Reading antibody replacements against a ferredoxin

The target is a (2Fe-2S) ferredoxin from Terriglobus: MAVPERQILVCINERDPSASRPSCRNEGSKKLKDELKDLVKDAGLKGRVRVLETSCMDQCEHAAVCVVYPDNVWYSFVKAKDAEEIVQEHLLNNRPVEHLLHDNPANLAHAERRAEKRN

The starting antibody Fv has a heavy chain (HC) and a light chain (LC), each numbered sequentially: VH: EVQLVESGGDLVKPGGSLKLSCAASGFTFSSAYMSWVRQTPDKRLEWVATISFLGSRTYYPDTVKGRFTISRDNAKNTLYLQMSSLKSEDTAMYYCTREGDTRSPSGLFIVYWGQGTSVTVSS VL: NIMMTQSPSSLAVSAGEKVTMNCKSSQSIFDSDYGKYALAWYQQKPGQSPKLLIYWASTRASGVPDRFTGSGSGTDFTLTISSVQTEDLAVYYCHQSLSLKRRTFGGGTKLEIK

Predicted structure:
């Protein structure tokens, strides 16, 4: 079995609902992972792209997060509905999805607001 | 302002076909999951179809699967419902609908409804 | 399919009265990712399209007056109108959207104002 060309790692860490820090599972990341897996299969990418679950990747204020390797492209505030765009634009056509980027100014501002509410 | 305007409703005979359209405005159409919901004469609401942002995912209840096809043209900001093998129980007002913004807490629920277009399937 | 059963099918009350209507699902509609129930309430006034009132069982949609309250857990959900206004004359539908593959509405509760 050959190694995949790319991997998309989806955080599925879950915290107690009463916890002050957000977690990816509670932002829908399991549904995101399942949808990515289905779309990768339907796009003919099985064997070339692998969808993997991870524990916390320490980006909880950006939950839900996923990252594409070897590209090292991080996505923030990702919902299952975004999976189609990630597969179609990024995984098939090598175009990162700009509005989901971790370092997108709107996403950085959103994460800052989440961190401020925790304090 | 979100606006959804349906058209194409008509009187058709059983076994016939009909294509509904929905013109969308006031939002980025390609960034919204869209659905059709129908209301039968007894006022019951039934979900009929859902389509993803780019159209690669479509969802149907068993009652219409294989007979109805939801599609979208993102360049024209238009949603479609192709109906075939129509039955009398398909008689309804057909609503074009949009879910809440994906980033919002309402993003998994239908929020915006058009005014509907009437379909009657009768001999 | 997840069946949604509403009761009563209709009721009539005087303005200012409290109204409670019920919705029961045939199985759990708990969303394990979000930790909430995938239950919405819609209001349809005569001659109008439905309007979202409540989502996630208890969260009011934007612009919905405080007199509307959603509650419940498990399979049993309620919509309460604390002091009915004349403009609240409508049919009220519950709706579950746990999965994009299965989305079902209740049969509705018609509210009339005496």
């Amino acid at each position: 079995m050959a190694v995949p060309e790319r991997q998309i790692l989806v955080c599925i860490n879950e915290r107690d609902p009463s916890a002050s820090r957000p977690s990816c599972r509670n932002e829908g990341s399991k549904k995101l992972k399942d949808e990515l897996k289905d779309l990768v299969k339907d796009a003919g990418l099985k064997g070339r792209v692998r969808v993997l679950e991870t524990s916390c990747m320490d980006q909880c204020e950006h939950a839900a997060v996923c990252v594409v390797y070897p590209d090292n492209v991080w996505y923030s505030f990702v919902k299952a509905k975004d999976a189609e765009e990630i597969v179609q634009e990024h995984l098939l056509n090598n175009r990162p999805v700009e509005h989901l980027l971790h370092d997108n100014p709107a996403n950085l501002a959103h994460a800052e607001r989440r961190a401020e509410k925790r304090n | 302002e979100v606006q959804l305007v349906e058209s194409g409703g008509d009187l058709v005979k059983p076994g016939g076909s009909l294509k509904l359209s929905c013109a969308a405005s006031g939002f980025t159409f390609s960034s919204a999951y869209m659905s059709w919901v129908r209301q039968t004469p007894d006022k019951r609401l039934e979900w009929v179809a859902t389509i993803s942002f780019l159209g690669s995912r479509t969802y149907y209840p068993d009652t219409v699967k294989g007979r109805f096809t939801i599609s979208r043209d993102n360049a024209k900001n238009t949603l479609y419902l192709q109906m075939s093998s129509l039955k009398s129980e398909d008689t309804a007002m057909y609503y074009c609908t949009r879910e809440g913004d994906t980033r919002s807490p309402s993003g998994l629920f239908i929020v915006y409804w058009g005014q509907g277009t009437s379909v009657t399937v009768s001999s | 399919n997840i069946m949604m059963t509403q009761s009563p099918s209709s009721l009539a009350v005087s303005a200012g009265e409290k109204v409670t209507m019920n919705c029961k699902s045939s199985q759990s509609i708990f969303d394990s990712d979000y930790g909430k129930y995938a239950l919405a309430w819609y209001q349809q006034k005569p001659g109008q399209s439905p309007k979202l009132l409540i989502y996630w069982a208890s969260t009011r949609a934007s612009g919905v007056p405080d007199r509307f309250t959603g509650s419940g857990s498990g399979t049993d959900f309620t919509l309460t109108i604390s002091s009915v206004q004349t403009e609240d004359l409508a049919v009220y539908y519950c709706h579950q959207s746990l999965s994009l593959k299965r989305r079902t509405f209740g049969g509705g509760t018609k509210l009339e104002i005496k």

All structures and binding outcomes here are predictions from modeled complexes, not measurements.

Would a mutant combining HC G100R, HC R103Y and HC L108R, all in CDR-H3, be preferred over the starting design?

Result: No, the starting design is predicted to bind far better. There, HC R103 forms a salt bridge with target D82 and a hydrogen bond to the backbone of target F77. HC L108 only grazes target K81, and HC G100 has no lasting contact. The mutant cannot be placed reliably, and no single replacement can be blamed.

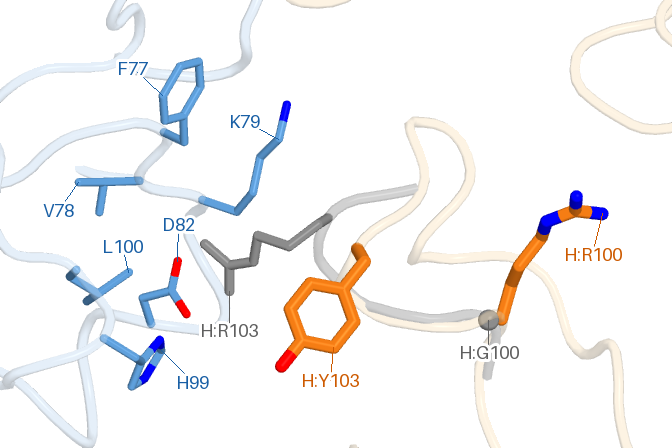
HC R103Y and HC G100R are laid onto the earlier design's pose near target F77, K79 and D82, with old side chains gray, new ones orange and target residues blue. Only one of the repeated predictions is pictured each time, with dashes for its possible hydrogen bonds; the text goes by what most predictions agree on, which may be fewer bonds.

Should LC L100D, in CDR-L3, be a priority when choosing binders to make?

Result: Yes, predicted binding rises, and this mutant becomes the current lead. Neither leucine nor aspartate holds a steady contact here. Elsewhere, LC D33 gains a salt bridge to target K31, HC T102 stops resting against target K81, and LC R103 comes near that same positively charged lysine. An added acid may suit these basic surroundings, but the contacts offer no direct explanation.

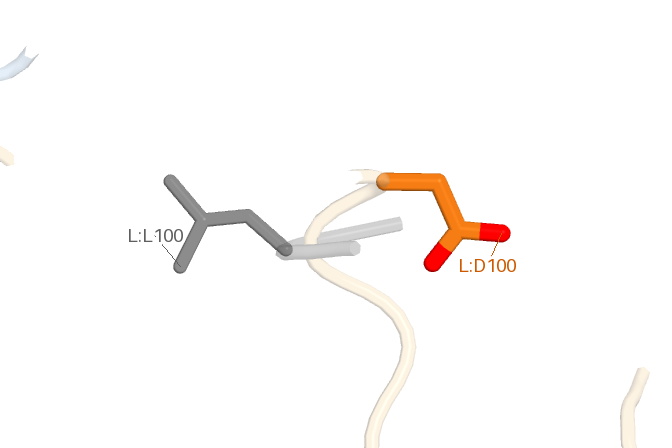
LC L100D is shown, with no target residue close enough to draw.

What, is the predicted effect of LC D33Y, in CDR-L1?

Result: Negative, and strongly so. The aspartate pairs with target R25 and K31 and hydrogen-bonds to the backbone of K31. Tyrosine lies against target K30 and K31 and hydrogen-bonds to target D34, but cannot form salt bridges. LC D31 also loses its bridge to target K31. In this setting, the ring apparently cannot make up for leaving a basic patch without acidic partners.

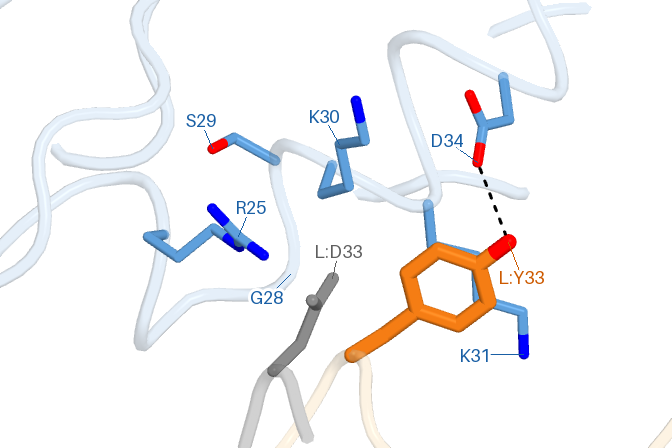
LC D33Y is shown with target R25, K30, K31 and D34.

Is HC L108P, in CDR-H3, better, worse or the same as the current lead?

Result: Worse, by prediction. Proline, like leucine, only brushes target K81. LC D100 gains a salt bridge to that lysine, but LC Y34 leaves target E27 and G28, and LC D33 trades its hydrogen bond to the target K31 backbone for packing. Proline restricts the backbone, so it may reshape CDR-H3 and disturb the neighboring light chain.

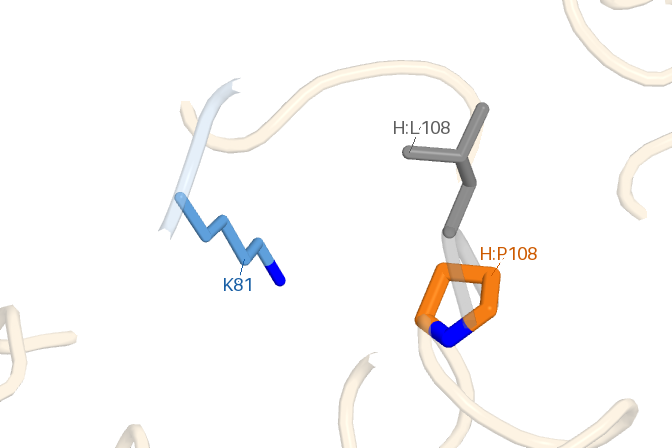
HC L108P is shown beside target K81.

How does HC R103Y on its own compare with the current lead in affinity?

Result: It is predicted to fall far short. Tyrosine settles against target F77, A106, N107 and H110 and hydrogen-bonds to N107. It gives up the arginine's bonds to target D82 and the F77 backbone, while HC T102 leaves target K79 and LC D33 loses its bridge to target K31. Broader packing seems a poor substitute for a long, positive hydrogen-bond donor.

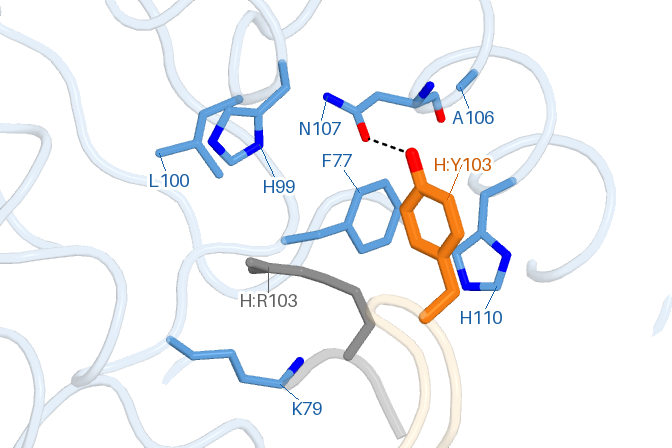
HC R103Y is shown with target F77, A106, N107 and H110.

If HC G107R were made in CDR-H3, would you expect a stronger or weaker binder?

Result: Much weaker, according to the prediction. The glycine hydrogen-bonds through its backbone to target K81, whereas the mutant finds no dependable binding position. Arginine probably crowds this close approach and adds positive charge near a lysine.

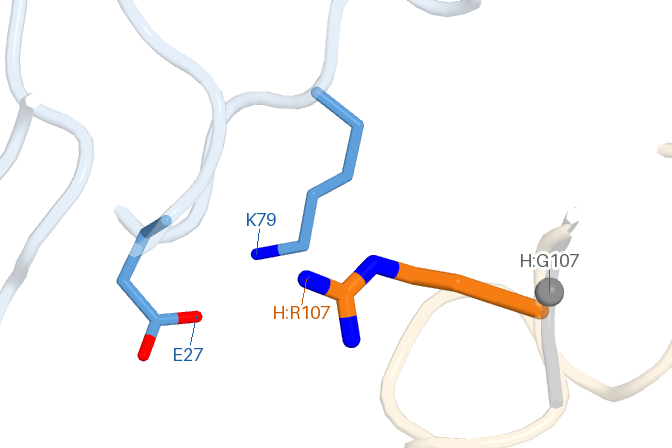
HC G107R is shown with target E27 and K79.

Would HC T58K, in CDR-H2, be preferred over the current lead?

Result: No, the two are predicted to bind about equally, so the lead stays. Neither side chain engages the target steadily, which likely explains the tolerance. A salt bridge appears between LC D100 and target K81 without a clear benefit.

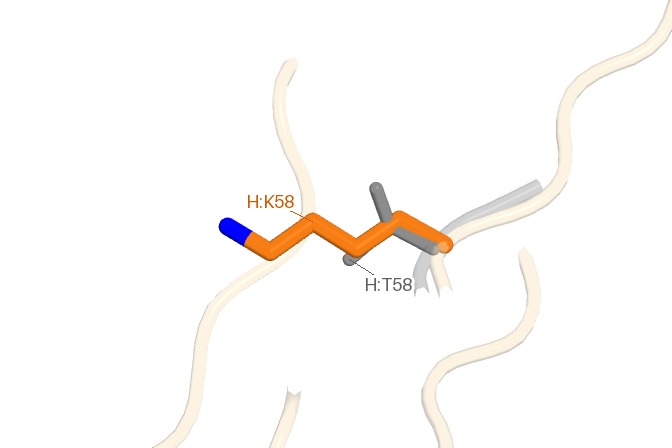
HC T58K is shown, with no target residue within drawing range.

Should a mutant with HC S56D, HC T102N and LC D33N be a priority?

Result: No, predicted binding falls sharply. In the lead, HC S56 in CDR-H2 hydrogen-bonds to target E84 through both backbone and side chain, HC T102 in CDR-H3 rests on target K79, and LC D33 pairs with target R25 and K31. The mutant's placement is uncertain. Putting an acid beside target E84 and removing one from the basic patch could both hurt, but their effects cannot be separated.

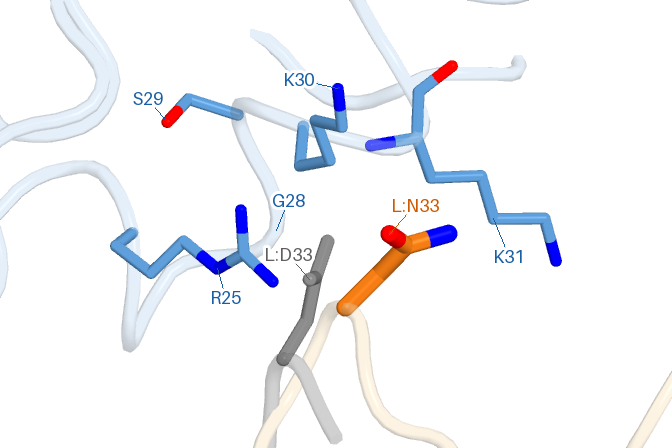
LC D33N is shown with target R25, K30 and K31.

What is the expected effect of combining HC F53W, HC R103E and LC D33E?

Result: Negative, by a wide margin. HC F53, in CDR-H2, lies against target K81 in the lead, and tryptophan adds bulk there. HC R103E reverses the charge facing target D82, while LC D33E lengthens the acid facing target R25 and K31. No trustworthy complex emerges. The charge reversal is a plausible culprit, though it is not isolated.

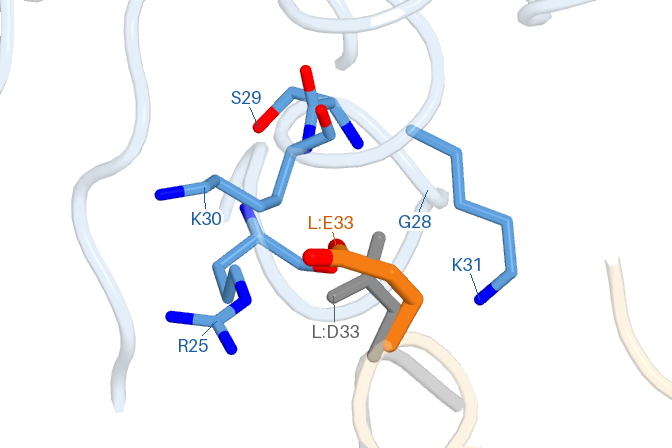
LC D33E is laid onto the earlier design's pose near target R25, K30 and K31.

Is HC R103S better, worse or the same as the current lead?

Result: Far worse in predicted binding. Serine loses the bonds to target D82 and F77 and makes no steady contact of its own. Since a small polar residue and a large aromatic one both fare badly, the site appears to need arginine's combination of reach, charge and hydrogen bonding.

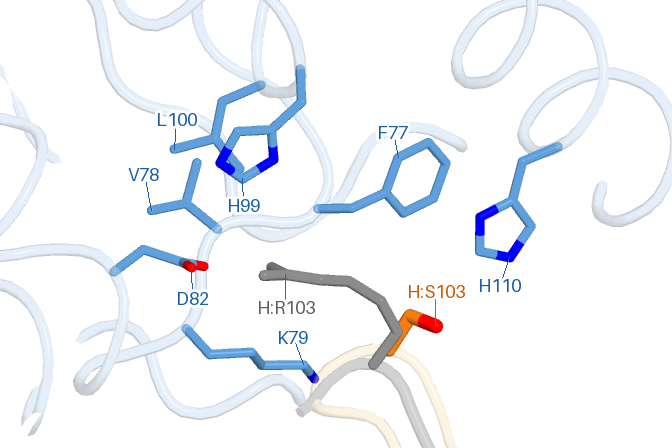
HC R103S is shown with target F77, K79 and D82.

How does LC S99R, in CDR-L3, compare with the current lead in affinity?

Result: It falls far below the lead in the prediction. The serine has no lasting target contact, yet with arginine the complex cannot be modeled with confidence. No lost bond at this position explains that, although bulk and positive charge near target K31 and K81 might.

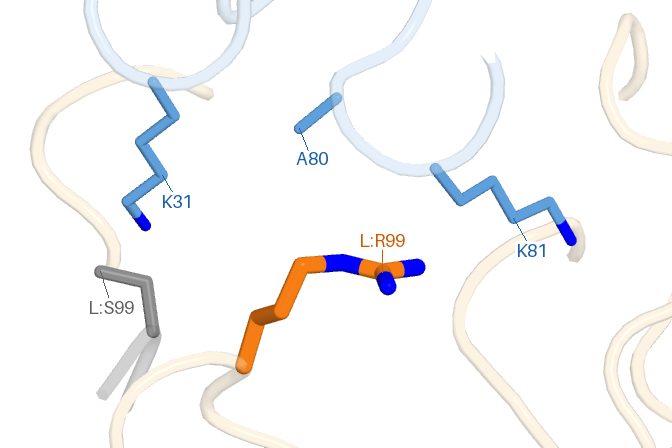
LC S99R is shown with target K31, A80 and K81.

Would you expect HC L108M to give a stronger or weaker binder?

Result: Neither; predicted binding is comparable, and the lead stays. Methionine skims target K81 much as leucine does, and unlike proline it probably leaves the loop's shape alone. The bridge from LC D33 to target K31 disappears, suggesting that this particular pairing is dispensable.

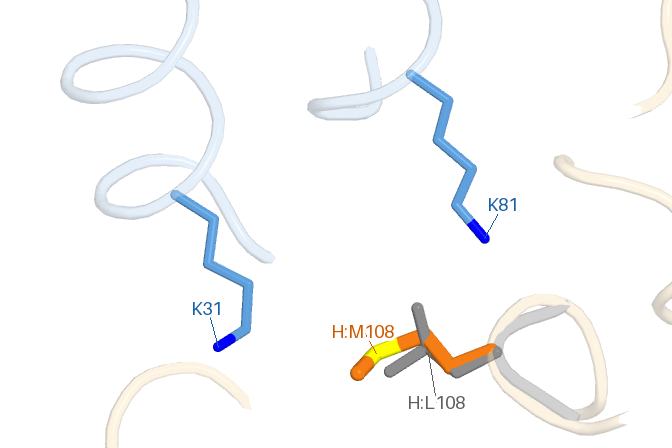
HC L108M is shown with target K31 and K81.

Would HC F53K, in CDR-H2, be preferred over the current lead?

Result: Yes, it is predicted to bind better and becomes the current lead, with LC D100 retained. Where phenylalanine leaned on target K81, lysine forms salt bridges with target D82 and E85 and keeps the backbone hydrogen bond to target E84. A positive side chain plausibly suits this acidic stretch of helix. HC L54 gains packing against target E85, and HC R103 trades target D82 for hydrogen bonds to target N107 and the H99 backbone. LC D33 again loses its bridge to target K31.

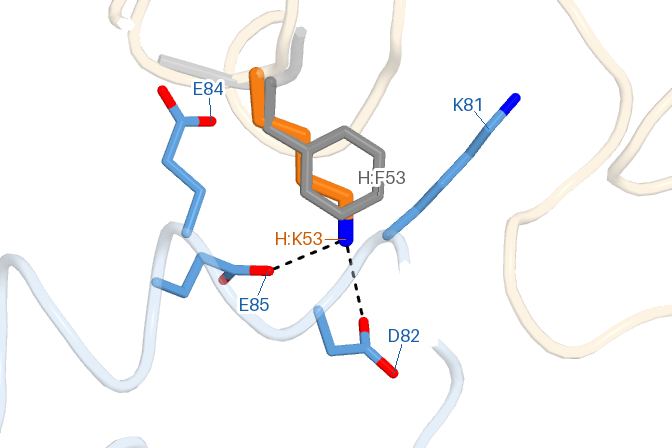
HC F53K is shown with target K81, D82, E84 and E85.

Should a mutant with HC L108E, LC D33Y and LC D100Y be a priority?

Result: Yes, predicted binding improves, and it becomes the current lead. HC E108 forms a salt bridge with target K31, which leucine did not contact. LC Y33 gives up the bridge to target R25, lies along target K30, K31 and D34, and hydrogen-bonds to D34. LC Y100 has no steady contact, dropping the bridge that aspartate makes to target K81 in the preceding lead. That lysine gains contacts with HC K53 and HC G107, while target K31 loses LC D31 and gains packing from LC Y34.

Why might LC D33Y be acceptable here after faring so badly alone? Perhaps HC E108 supplies the acidic partner that target K31 then lacked. HC K53 and LC Y100 are also present now, however, so no single replacement earns the credit.

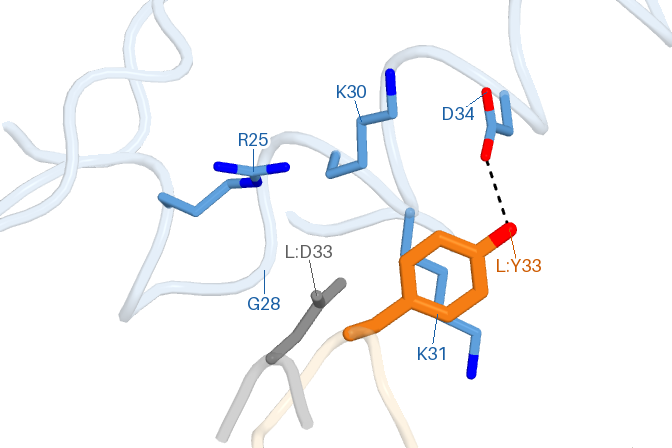
LC D33Y is shown with target R25, K30, K31 and D34.

This last mutant is the best overall, and is predicted to bind far better than the starting design. Relative to the start, it carries HC F53K, HC L108E, LC D33Y and LC L100Y: VH: EVQLVESGGDLVKPGGSLKLSCAASGFTFSSAYMSWVRQTPDKRLEWVATISKLGSRTYYPDTVKGRFTISRDNAKNTLYLQMSSLKSEDTAMYYCTREGDTRSPSGEFIVYWGQGTSVTVSS VL: NIMMTQSPSSLAVSAGEKVTMNCKSSQSIFDSYYGKYALAWYQQKPGQSPKLLIYWASTRASGVPDRFTGSGSGTDFTLTISSVQTEDLAVYYCHQSLSYKRRTFGGGTKLEIK

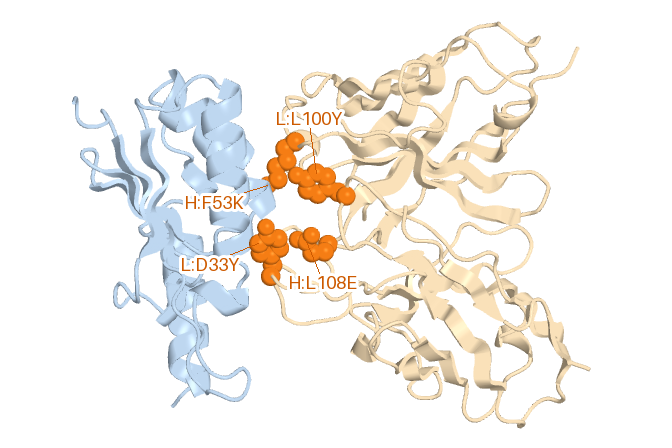
The whole final complex is shown with the target pale blue, the binder pale orange and side chains that differ from the start as orange spheres.

What does this target want from a binder? The predictions favor matching its charges patch by patch. On the acidic side, they favor lysine at HC 53 for target D82 and E85. The modeled interface also retains hydrogen bonds from HC S52 through HC S56 to target E84, and a salt bridge from HC R57 to target D42. Arginine is favored at HC 103, reaching target F77, H99 and N107.

On the basic side, target K81 is held by the ring of HC Y33, the charge of HC E99 and the backbone of HC G107, where staying small appears important. Target K31 seems to need an acidic partner, provided in the final design by HC E108, with LC Y33 and LC Y34 packing alongside. The predictions argue against tyrosine or serine at HC 103, arginine at HC 107 or LC 99, proline at HC 108, and removing the acid at LC 33 without supplying another nearby.